Interviewer: The target is an antitoxin from the Bacteroidota/Chlorobiota group, possibly just one domain of it: MNPDIKTWLYDILQSINEIDSYYVDRPRIFADYQNDIMIKRAIERNIEIIGEAVNRILKEDKDFQINNARQIIGTRNRIIHGYDRVSDDMIWSIVINHLPKLKIEVEQLLGE

The starting design is an 80-residue minibinder: RNYPNVSIDAFLDDDEDEGIRYIHVTLKAAEKDVDELRDMAADAIEELEEEGAELIEYSLGPLDVDGELLVIELSLKLPQ

Folding the sequences together gives this model.
């Protein structure tokens, strides 16, 4: 595997694990996410890191298979450009629906 | 078609290096309204494809652990 791609896969895994650490002893509830600005900012930062890593992987290998890659990159781009319309449900859907699948994919690619 | 129980949001996303523009669409509804949710997503895809867009990503999943709220997410590549 390309060593740069491997580095970016580890960045993704580290950021997913950081988000997971927020929920060790608490349930993943949308309303709680919406009402906790500190968690919202922390999750946004981690999704930004994930989206940057996904973007760099695809620039290096455009045929690299990552599920929902474009949506993750698009969400990162919306976060960094400061758009007022960063939707809570869009971010939370990534956390609930896409990050668990992405984590499994990344772990398999890294042999973990 | 009128889908009163489905909310929809969308935003544009540019890949500046490749000159490619994408549209990302999020549709949300309660579990009991999943048929409306799917129908509205299908209509959105058809309308965008008639304008030259290409569907590249589709997902359906819960927004809550209970599955009481469902979300469909679409990503389409816009024509250049």
């Amino acid at each position: 595997m390309n060593p740069d791609i491997k580095t970016w896969l580890y960045d993704i895994l580290q950021s997913i694990n950081e988000i997971d650490s927020y929920y060790v002893d608490r349930p993943r509830i949308f309303a709680d996410y919406q009402n906790d600005i500190m968690i919202k900012r922390a999750i946004e930062r981690n999704i930004e890191i994930i989206g940057e890593a996904v973007n760099r992987i695809l620039k290096e290998d455009k045929d690299f298979q990552i599920n929902n890659a474009r949506q993750i990159i698009g969400t990162r781009n919306r976060i960094i450009h400061g758009y007022d319309r960063v939707s809570d449900d869009m971010i939370w859907s990534i956390v609930i629906n896409h990050l668990p699948k992405l984590k499994i994919e990344v772990e398999q690619l890294l042999g973990e | 078609r009128n889908y009163p129980n489905v909310s929809i949001d969308a935003f544009l996303d540019d890949d500046e290096d490749e000159g490619i523009r994408y549209i990302h669409v999020t549709l949300k509804a309660a579990e009991k309204d999943v048929d409306e949710l799917r129908d509205m997503a299908a209509d959105a895809i058809e309308e965008l494809e008639e304008e030259g867009a290409e569907l590249i990503e589709y997902s359906l999943g819960p927004l809550d652990v209970d599955g009481e709220l469902l979300v469909i997410e679409l990503s389409l590549k816009l024509p250049q």

How does it sit?

Designer: Its four strands lie against a mostly helical surface. The binder's Asp13, Asp15, Tyr22, His24, Ile56 and Glu57 surround target Arg70, while its Phe11 and Leu63 make hydrophobic contacts further along. Every structure and binding effect here is computed rather than measured.

Interviewer: Take D9E, K28P and G61Q. Binder Lys28 forms a salt bridge with target Asp89, Asp9 grazes target Arg78 and Ser87, and Gly61 grazes target Asn97. Is this mutant going to bind worse?

Designer: Yes, it is predicted to bind far worse, with no reliable placement on the target. Proline removes the charge and may disrupt the second strand, though any of the changes could contribute.

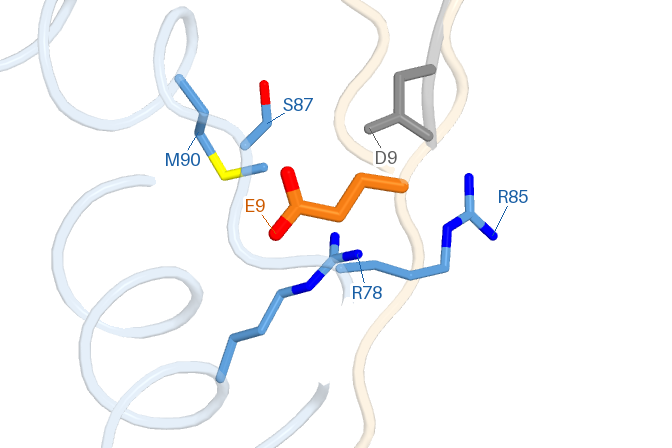
D9E is overlaid on the earlier pose near target Arg78 and Ser87, with the old side chain gray, the new one orange and target residues blue. Here and below, any dashes link polar atoms that lie close in one sampled model; the text goes by what most predictions agree on, which may be fewer bonds.

Interviewer: Binder Ile8, on the first strand, has no lasting contact with the target. What does I8V do to binding?

Designer: Nothing notable; predicted binding holds steady. Valine makes no lasting contact either, so the trim probably leaves the interface alone. The starting design remains the current lead.

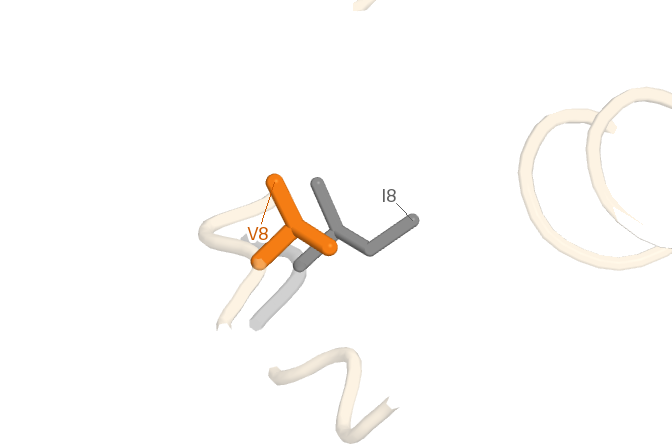
I8V is shown, with no target residue near enough to draw.

Interviewer: Binder Tyr22 and Ile56 both rest against target Arg70. If you tried Y22D with I56Y, what would you anticipate?

Designer: A steep decline in predicted binding, with no clear docking position. Removing one ring and adding another elsewhere may spoil the fit around that arginine.

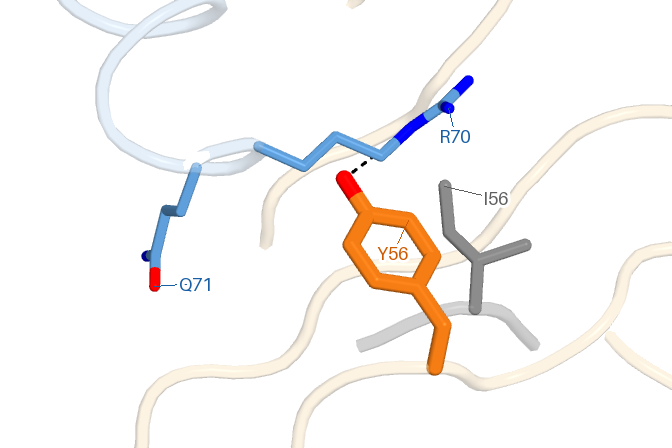
I56Y is shown beside target Arg70 and Gln71.

Interviewer: Binder Asp13 pairs with target Arg70, touches Gly74 and hydrogen-bonds to Asn77. Binder Asp9 skims target Arg78 and Ser87, and Ser75 skims target Gln71. Do D9Y, D13Q and S75Y make the binder stickier?

Designer: No, much less sticky in the prediction, and its placement is uncertain. Glutamine cannot keep the salt bridge, and the tyrosines may crowd the interface.

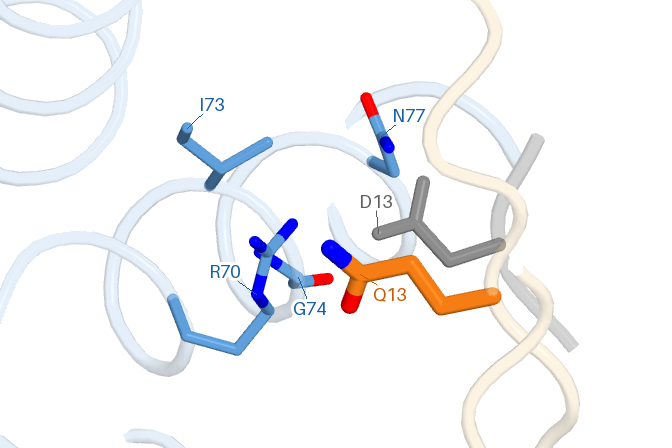
D13Q appears with target Arg70, Gly74 and Asn77.

Interviewer: Binder Phe11 lies against target Gly74, Arg78 and Met90, while Asp13 and Asp17 pair with target Arg70 and Lys59, respectively. Is F11H with D13W and D17E affinity-enhancing, affinity-reducing or affinity-neutral?

Designer: Strongly affinity-reducing, as modelled, and no convincing complex emerges. A more polar ring at 11 and a bulky, uncharged one at 13 are both plausible causes.

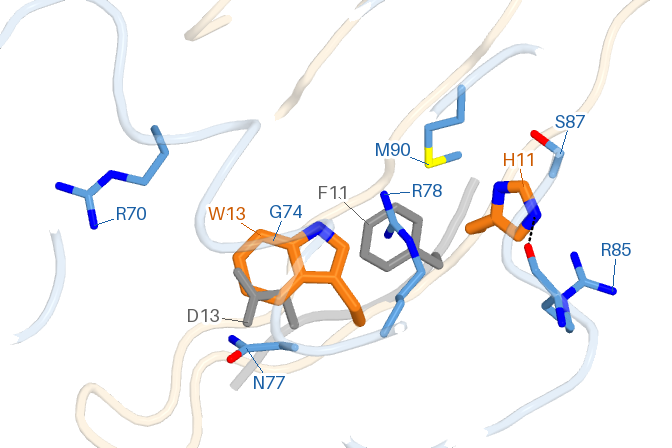
F11H and D13W appear among target Arg70, Gly74, Arg78 and Met90.

Interviewer: Binder Glu46, in the helix, makes no steady target contact. Glu73, on the fourth strand, hydrogen-bonds to target Gln71, Ser93 and His98. Would you expect E46R with E73D to destabilise the complex?

Designer: No, the complex is predicted to be stabilised, and this mutant becomes the current lead. Asp73 keeps the bonds to target Ser93 and His98 and still touches Gln71. Binder Asp9, Thr26 and Val71 gain packing with target Ser87, Asp89 and Ser93, respectively, while Asp17 loses its packing with target Lys59. The shorter acid may let the sheet settle closer.

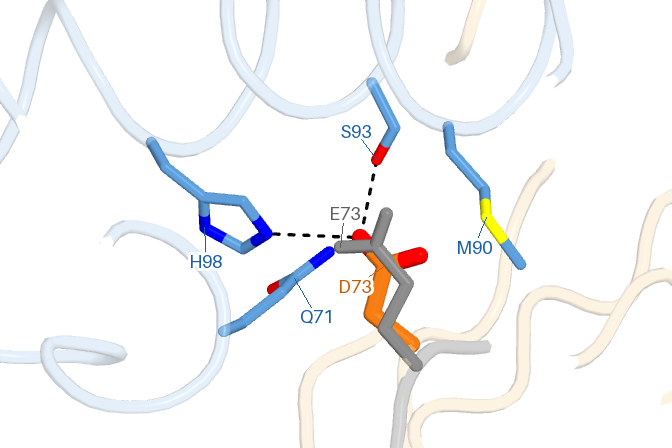
E73D is shown with target Gln71, Ser93 and His98.

Interviewer: D73E lengthens that partner of target Ser93 and His98 again, leaving binder Arg46 in place. Is this mutant going to bind worse?

Designer: Yes, worse by prediction. Glu73 bonds to target Gln71 and Ser93 but not His98, and the packing gained by binder Asp9, Thr26 and Val71 disappears. This isolates position 73 and suggests that the shorter side chain drives the earlier gain. Aspartate stays.

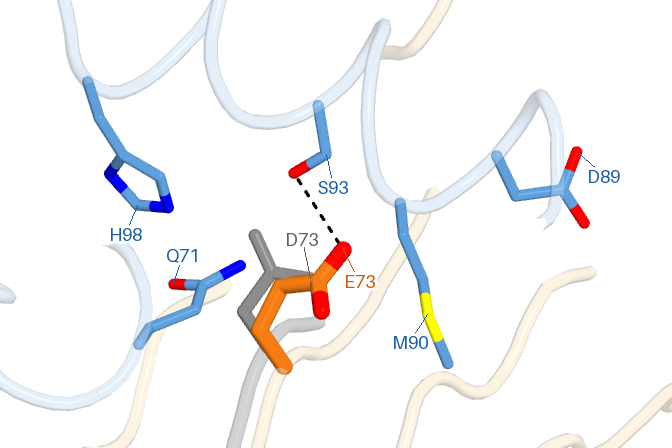
D73E is shown with target Gln71, Ser93 and His98.

Interviewer: Binder Glu57 touches target Asn68 and Arg70 and bonds to the backbone from Ala69 to Gln71. Binder Phe11 meets target Gly74, Arg78 and Met90, and Asp73 bonds to target Ser93 and His98. What do F11Y, E57D and D73E do to binding?

Designer: They sharply weaken predicted binding, leaving no dependable pose. D73E is unfavorable alone, and an added hydroxyl at 11 or a shorter reach at 57 may compound it.

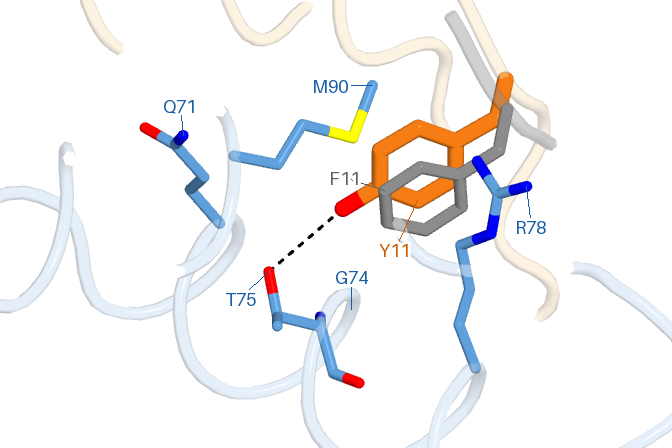
F11Y appears beside target Gly74, Arg78 and Met90.

Interviewer: Binder Thr26, on the second strand, sits against target Asp89 and Met90. What would you anticipate from T26K?

Designer: A decline in computed binding. Lysine touches the same pair without forming a salt bridge to Asp89. Binder Tyr22 gains a hydrogen bond to target Arg70, but binder Asp13 and Asp15 lose their salt bridges to it. The long side chain may shift the sheet, so a charge placed beside an acid can still cost more than it earns.

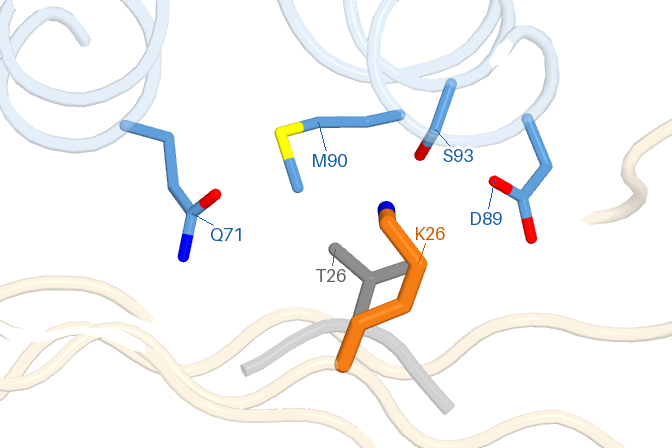
T26K is shown against target Asp89 and Met90.

Interviewer: Binder Glu57, on the third strand, lies against target Asn68 and Arg70 and bonds to the nearby backbone. Does E57M make the binder stickier?

Designer: Yes, stickier as modelled, and it becomes the current lead. Met57 gives up those bonds and nestles against target Asn68, Gln71 and His98. Binder Asp15 gains packing with target Arg70, though Asp13 loses its bond to target Asn77 and Asp73 its packing with target Gln71. A flexible nonpolar chain may be cheaper to bury here than a charge.

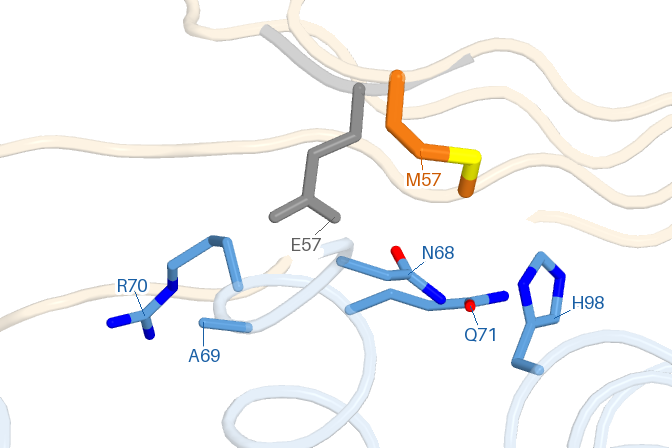
E57M appears with target Asn68, Gln71 and His98.

Interviewer: Binder Val25 just brushes target Met90, and binder loop residues Glu31 and Glu68 have no steady target contact. How would you categorise V25E, E31A and E68A together?

Designer: Affinity-enhancing, by prediction, so all three join the current lead. Glu25 still only brushes target Met90, and the alanines make no steady contact. Binder Met57 and Val71 even lose packing with target His98 and Ser93, respectively. The contacts don't explain this gain.

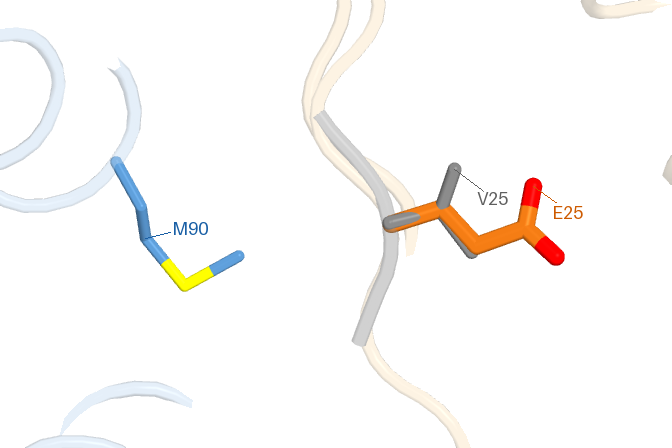
V25E is shown near target Met90.

Interviewer: Binder Leu63, in a loop, rests on target Phe30, Trp92 and Ser93, with a backbone hydrogen bond to Trp92. Binder Thr26 touches target Asp89 and Met90. Would you expect T26V with L63P to destabilise the complex?

Designer: Yes, severe destabilisation is predicted, with no well-defined arrangement. Proline could distort the loop and its backbone bond, though losing the threonine hydroxyl may matter too.

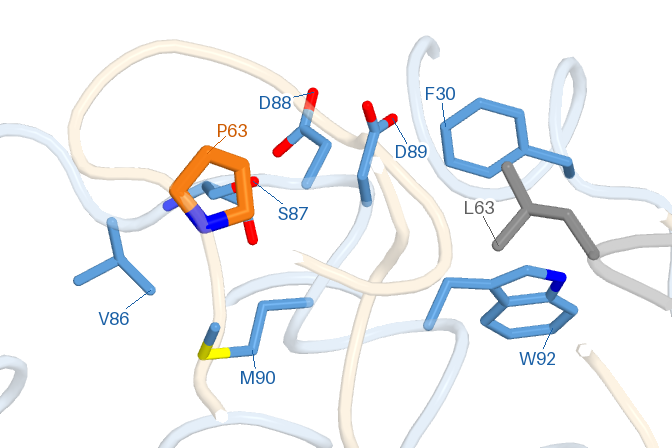
L63P is overlaid on the earlier pose near target Phe30 and Trp92.

Interviewer: The backbone of binder Pro62 hydrogen-bonds to target Asn97. Is the P62T mutant going to bind worse?

Designer: Yes, far worse in the prediction, and it cannot be placed reliably. Threonine has a backbone carbonyl too, so proline's rigidity probably matters, perhaps by positioning that bond and the binder's neighboring Leu63.

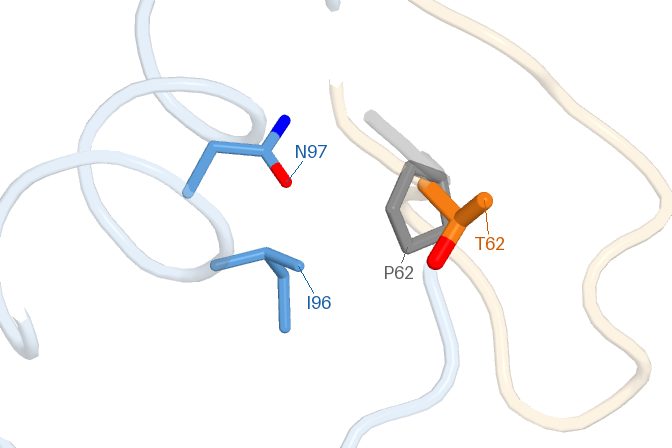
P62T is overlaid on the earlier pose beside target Ile96 and Asn97.

Interviewer: Binder Asp15 and Tyr22 both press against target Arg70, the aspartate also forming a salt bridge. What do D15S and Y22R do to binding?

Designer: They greatly weaken modelled binding, and the pose is unresolved. Removing an acid while adding a positive charge probably makes this patch less welcoming to the target's arginine.

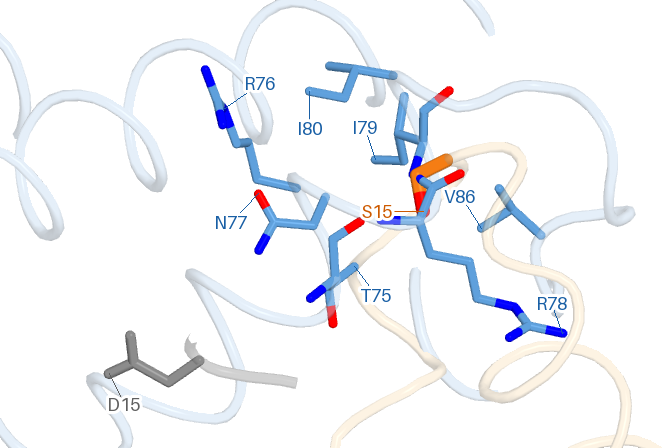
D15S is overlaid on the earlier pose, with target Arg76, Asn77 and Arg78 drawn.

Interviewer: Binder His24 touches target Arg70 and Gln71, Leu60 has no steady target contact, and Asp73 bonds to target Ser93 and His98. If you tried H24L, L60I and D73E, what would you anticipate?

Designer: A large predicted decline, without a trustworthy pose. The unfavorable glutamate returns, and replacing histidine's flat, polar ring may add to the damage.

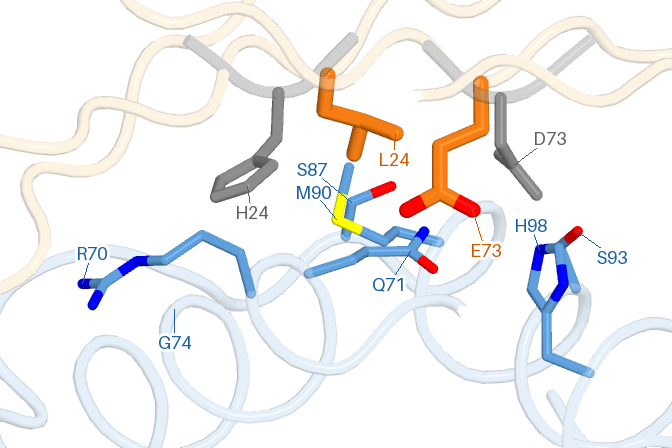
D73E and H24L are overlaid on the earlier pose near target Arg70, Gln71, Ser93 and His98.

Interviewer: Binder Tyr22 leans on target Arg70, Leu63 on target Phe30, Trp92 and Ser93, and binder Val71 grazes target Ser93 and Asn97. Do Y22D, L63A and V71I make the binder stickier?

Designer: No, far less sticky as computed, with no settled position. Shrinking residues 22 and 63 probably removes packing from separate patches, though neither change is isolated.

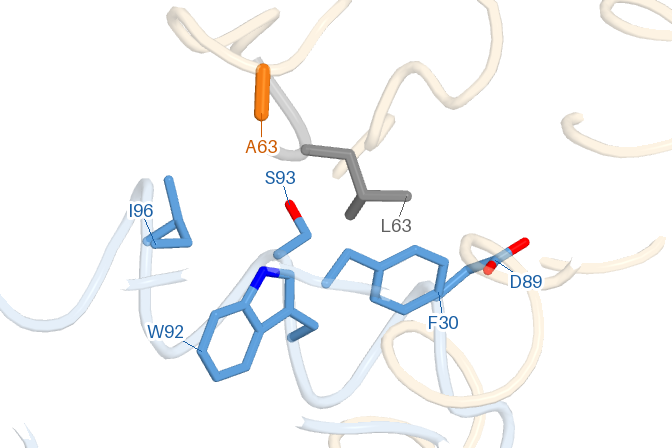
L63A is overlaid on the earlier pose near target Phe30, Trp92 and Ser93.

Interviewer: Binder Asp9 now touches and hydrogen-bonds to target Ser87, while Leu69 scarcely reaches target Phe30. Categorise D9L with L69V: enhancing, reducing or neutral?

Designer: Affinity-reducing, in the prediction. Leu9 contacts target Ser87 and Met90 without the hydrogen bond, and Val69 makes no steady contact. Binder Asp13 and Met57 regain target Asn77 and His98, but binder Thr26 and Leu63 lose packing with target Asp89 and Ser93. The lost polar bond may outweigh the gains, though the valine could contribute.

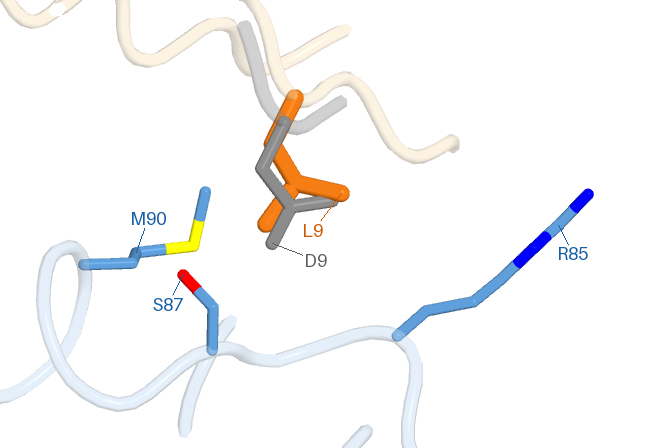
D9L appears with target Arg85, Ser87 and Met90.

Interviewer: Binder Tyr22 meets target Arg70, Thr26 meets target Asp89 and Met90, and Ser59 skims target Asn97, His98 and Lys101. Would you expect Y22H, T26R and S59L to destabilise the complex?

Designer: Yes, the predicted loss is large, and no credible pose results. Arginine at 26 may repeat lysine's problem, but the other changes could share the blame.

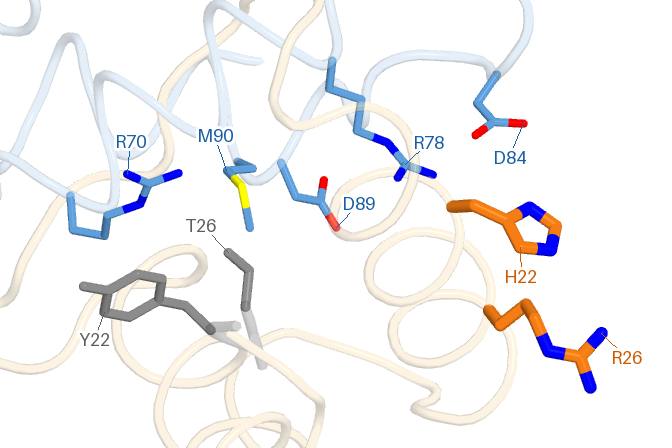
T26R and Y22H are overlaid on the earlier pose near target Arg70, Asp89 and Met90.

Interviewer: Binder Phe11 and Thr26 share target Met90 among their contacts, and Leu63 lies against target Phe30, Trp92 and Ser93. Is the F11Y, T26S and L63D mutant going to bind worse?

Designer: Yes, predicted binding is far worse, with the placement in doubt. All three changes make packing residues more polar, and a charge beside the target's aromatic rings may be especially costly.

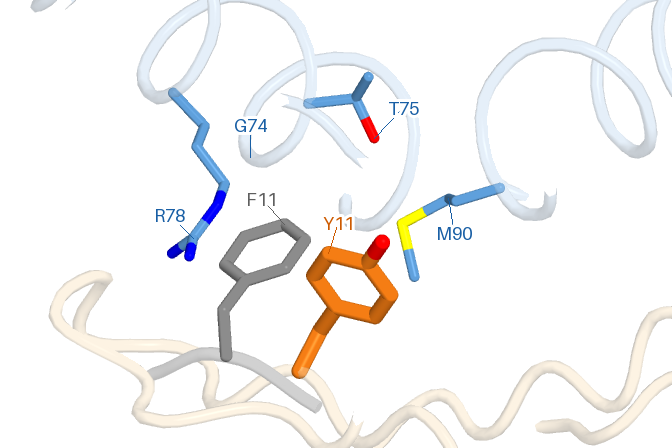
F11Y is overlaid on the earlier pose near target Gly74, Arg78 and Met90.

Interviewer: Which design comes out best?

Designer: The one carrying V25E, E31A, E46R, E57M, E68A and E73D. It is predicted to bind far better than the start, with a confidently modelled interface: RNYPNVSIDAFLDDDEDEGIRYIHETLKAAAKDVDELRDMAADAIRELEEEGAELIMYSLGPLDVDGALLVIDLSLKLPQ

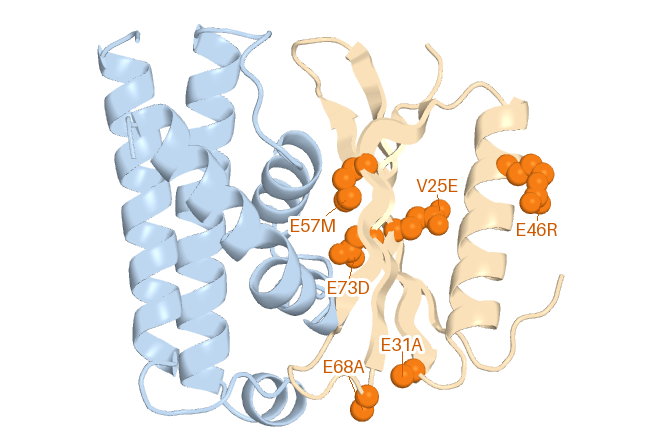
The whole final complex shows the target in pale blue, the binder in pale orange and the side chains that differ from the start as orange spheres.

Interviewer: So what does this target want from a binder?

Designer: The predictions favor a short acid at binder position 73, facing target Ser93 and His98, and methionine at 57, against target Asn68 and Gln71. They also favor proline over threonine at 62, beside target Asn97, and compact threonine over lysine at 26, beside target Asp89 and Met90. Single changes support each of these.

The rest is less certain, coming from contacts and combined changes. Target Arg70 appears to want the binder's acidic Asp13 and Asp15, with Tyr22, His24 and Ile56 packed around it. Hydrophobic Phe11 suits target Gly74, Arg78 and Met90, as Leu63 suits target Phe30 and Trp92. Binder Asp9 and Lys28 supply polar partners for target Ser87 and Asp89.

The predictions argue against lengthening the acid at 73, putting long positive side chains at 26, stripping partners from target Arg70, making binder positions 11 and 63 polar, or disturbing the backbone at 62 and 63.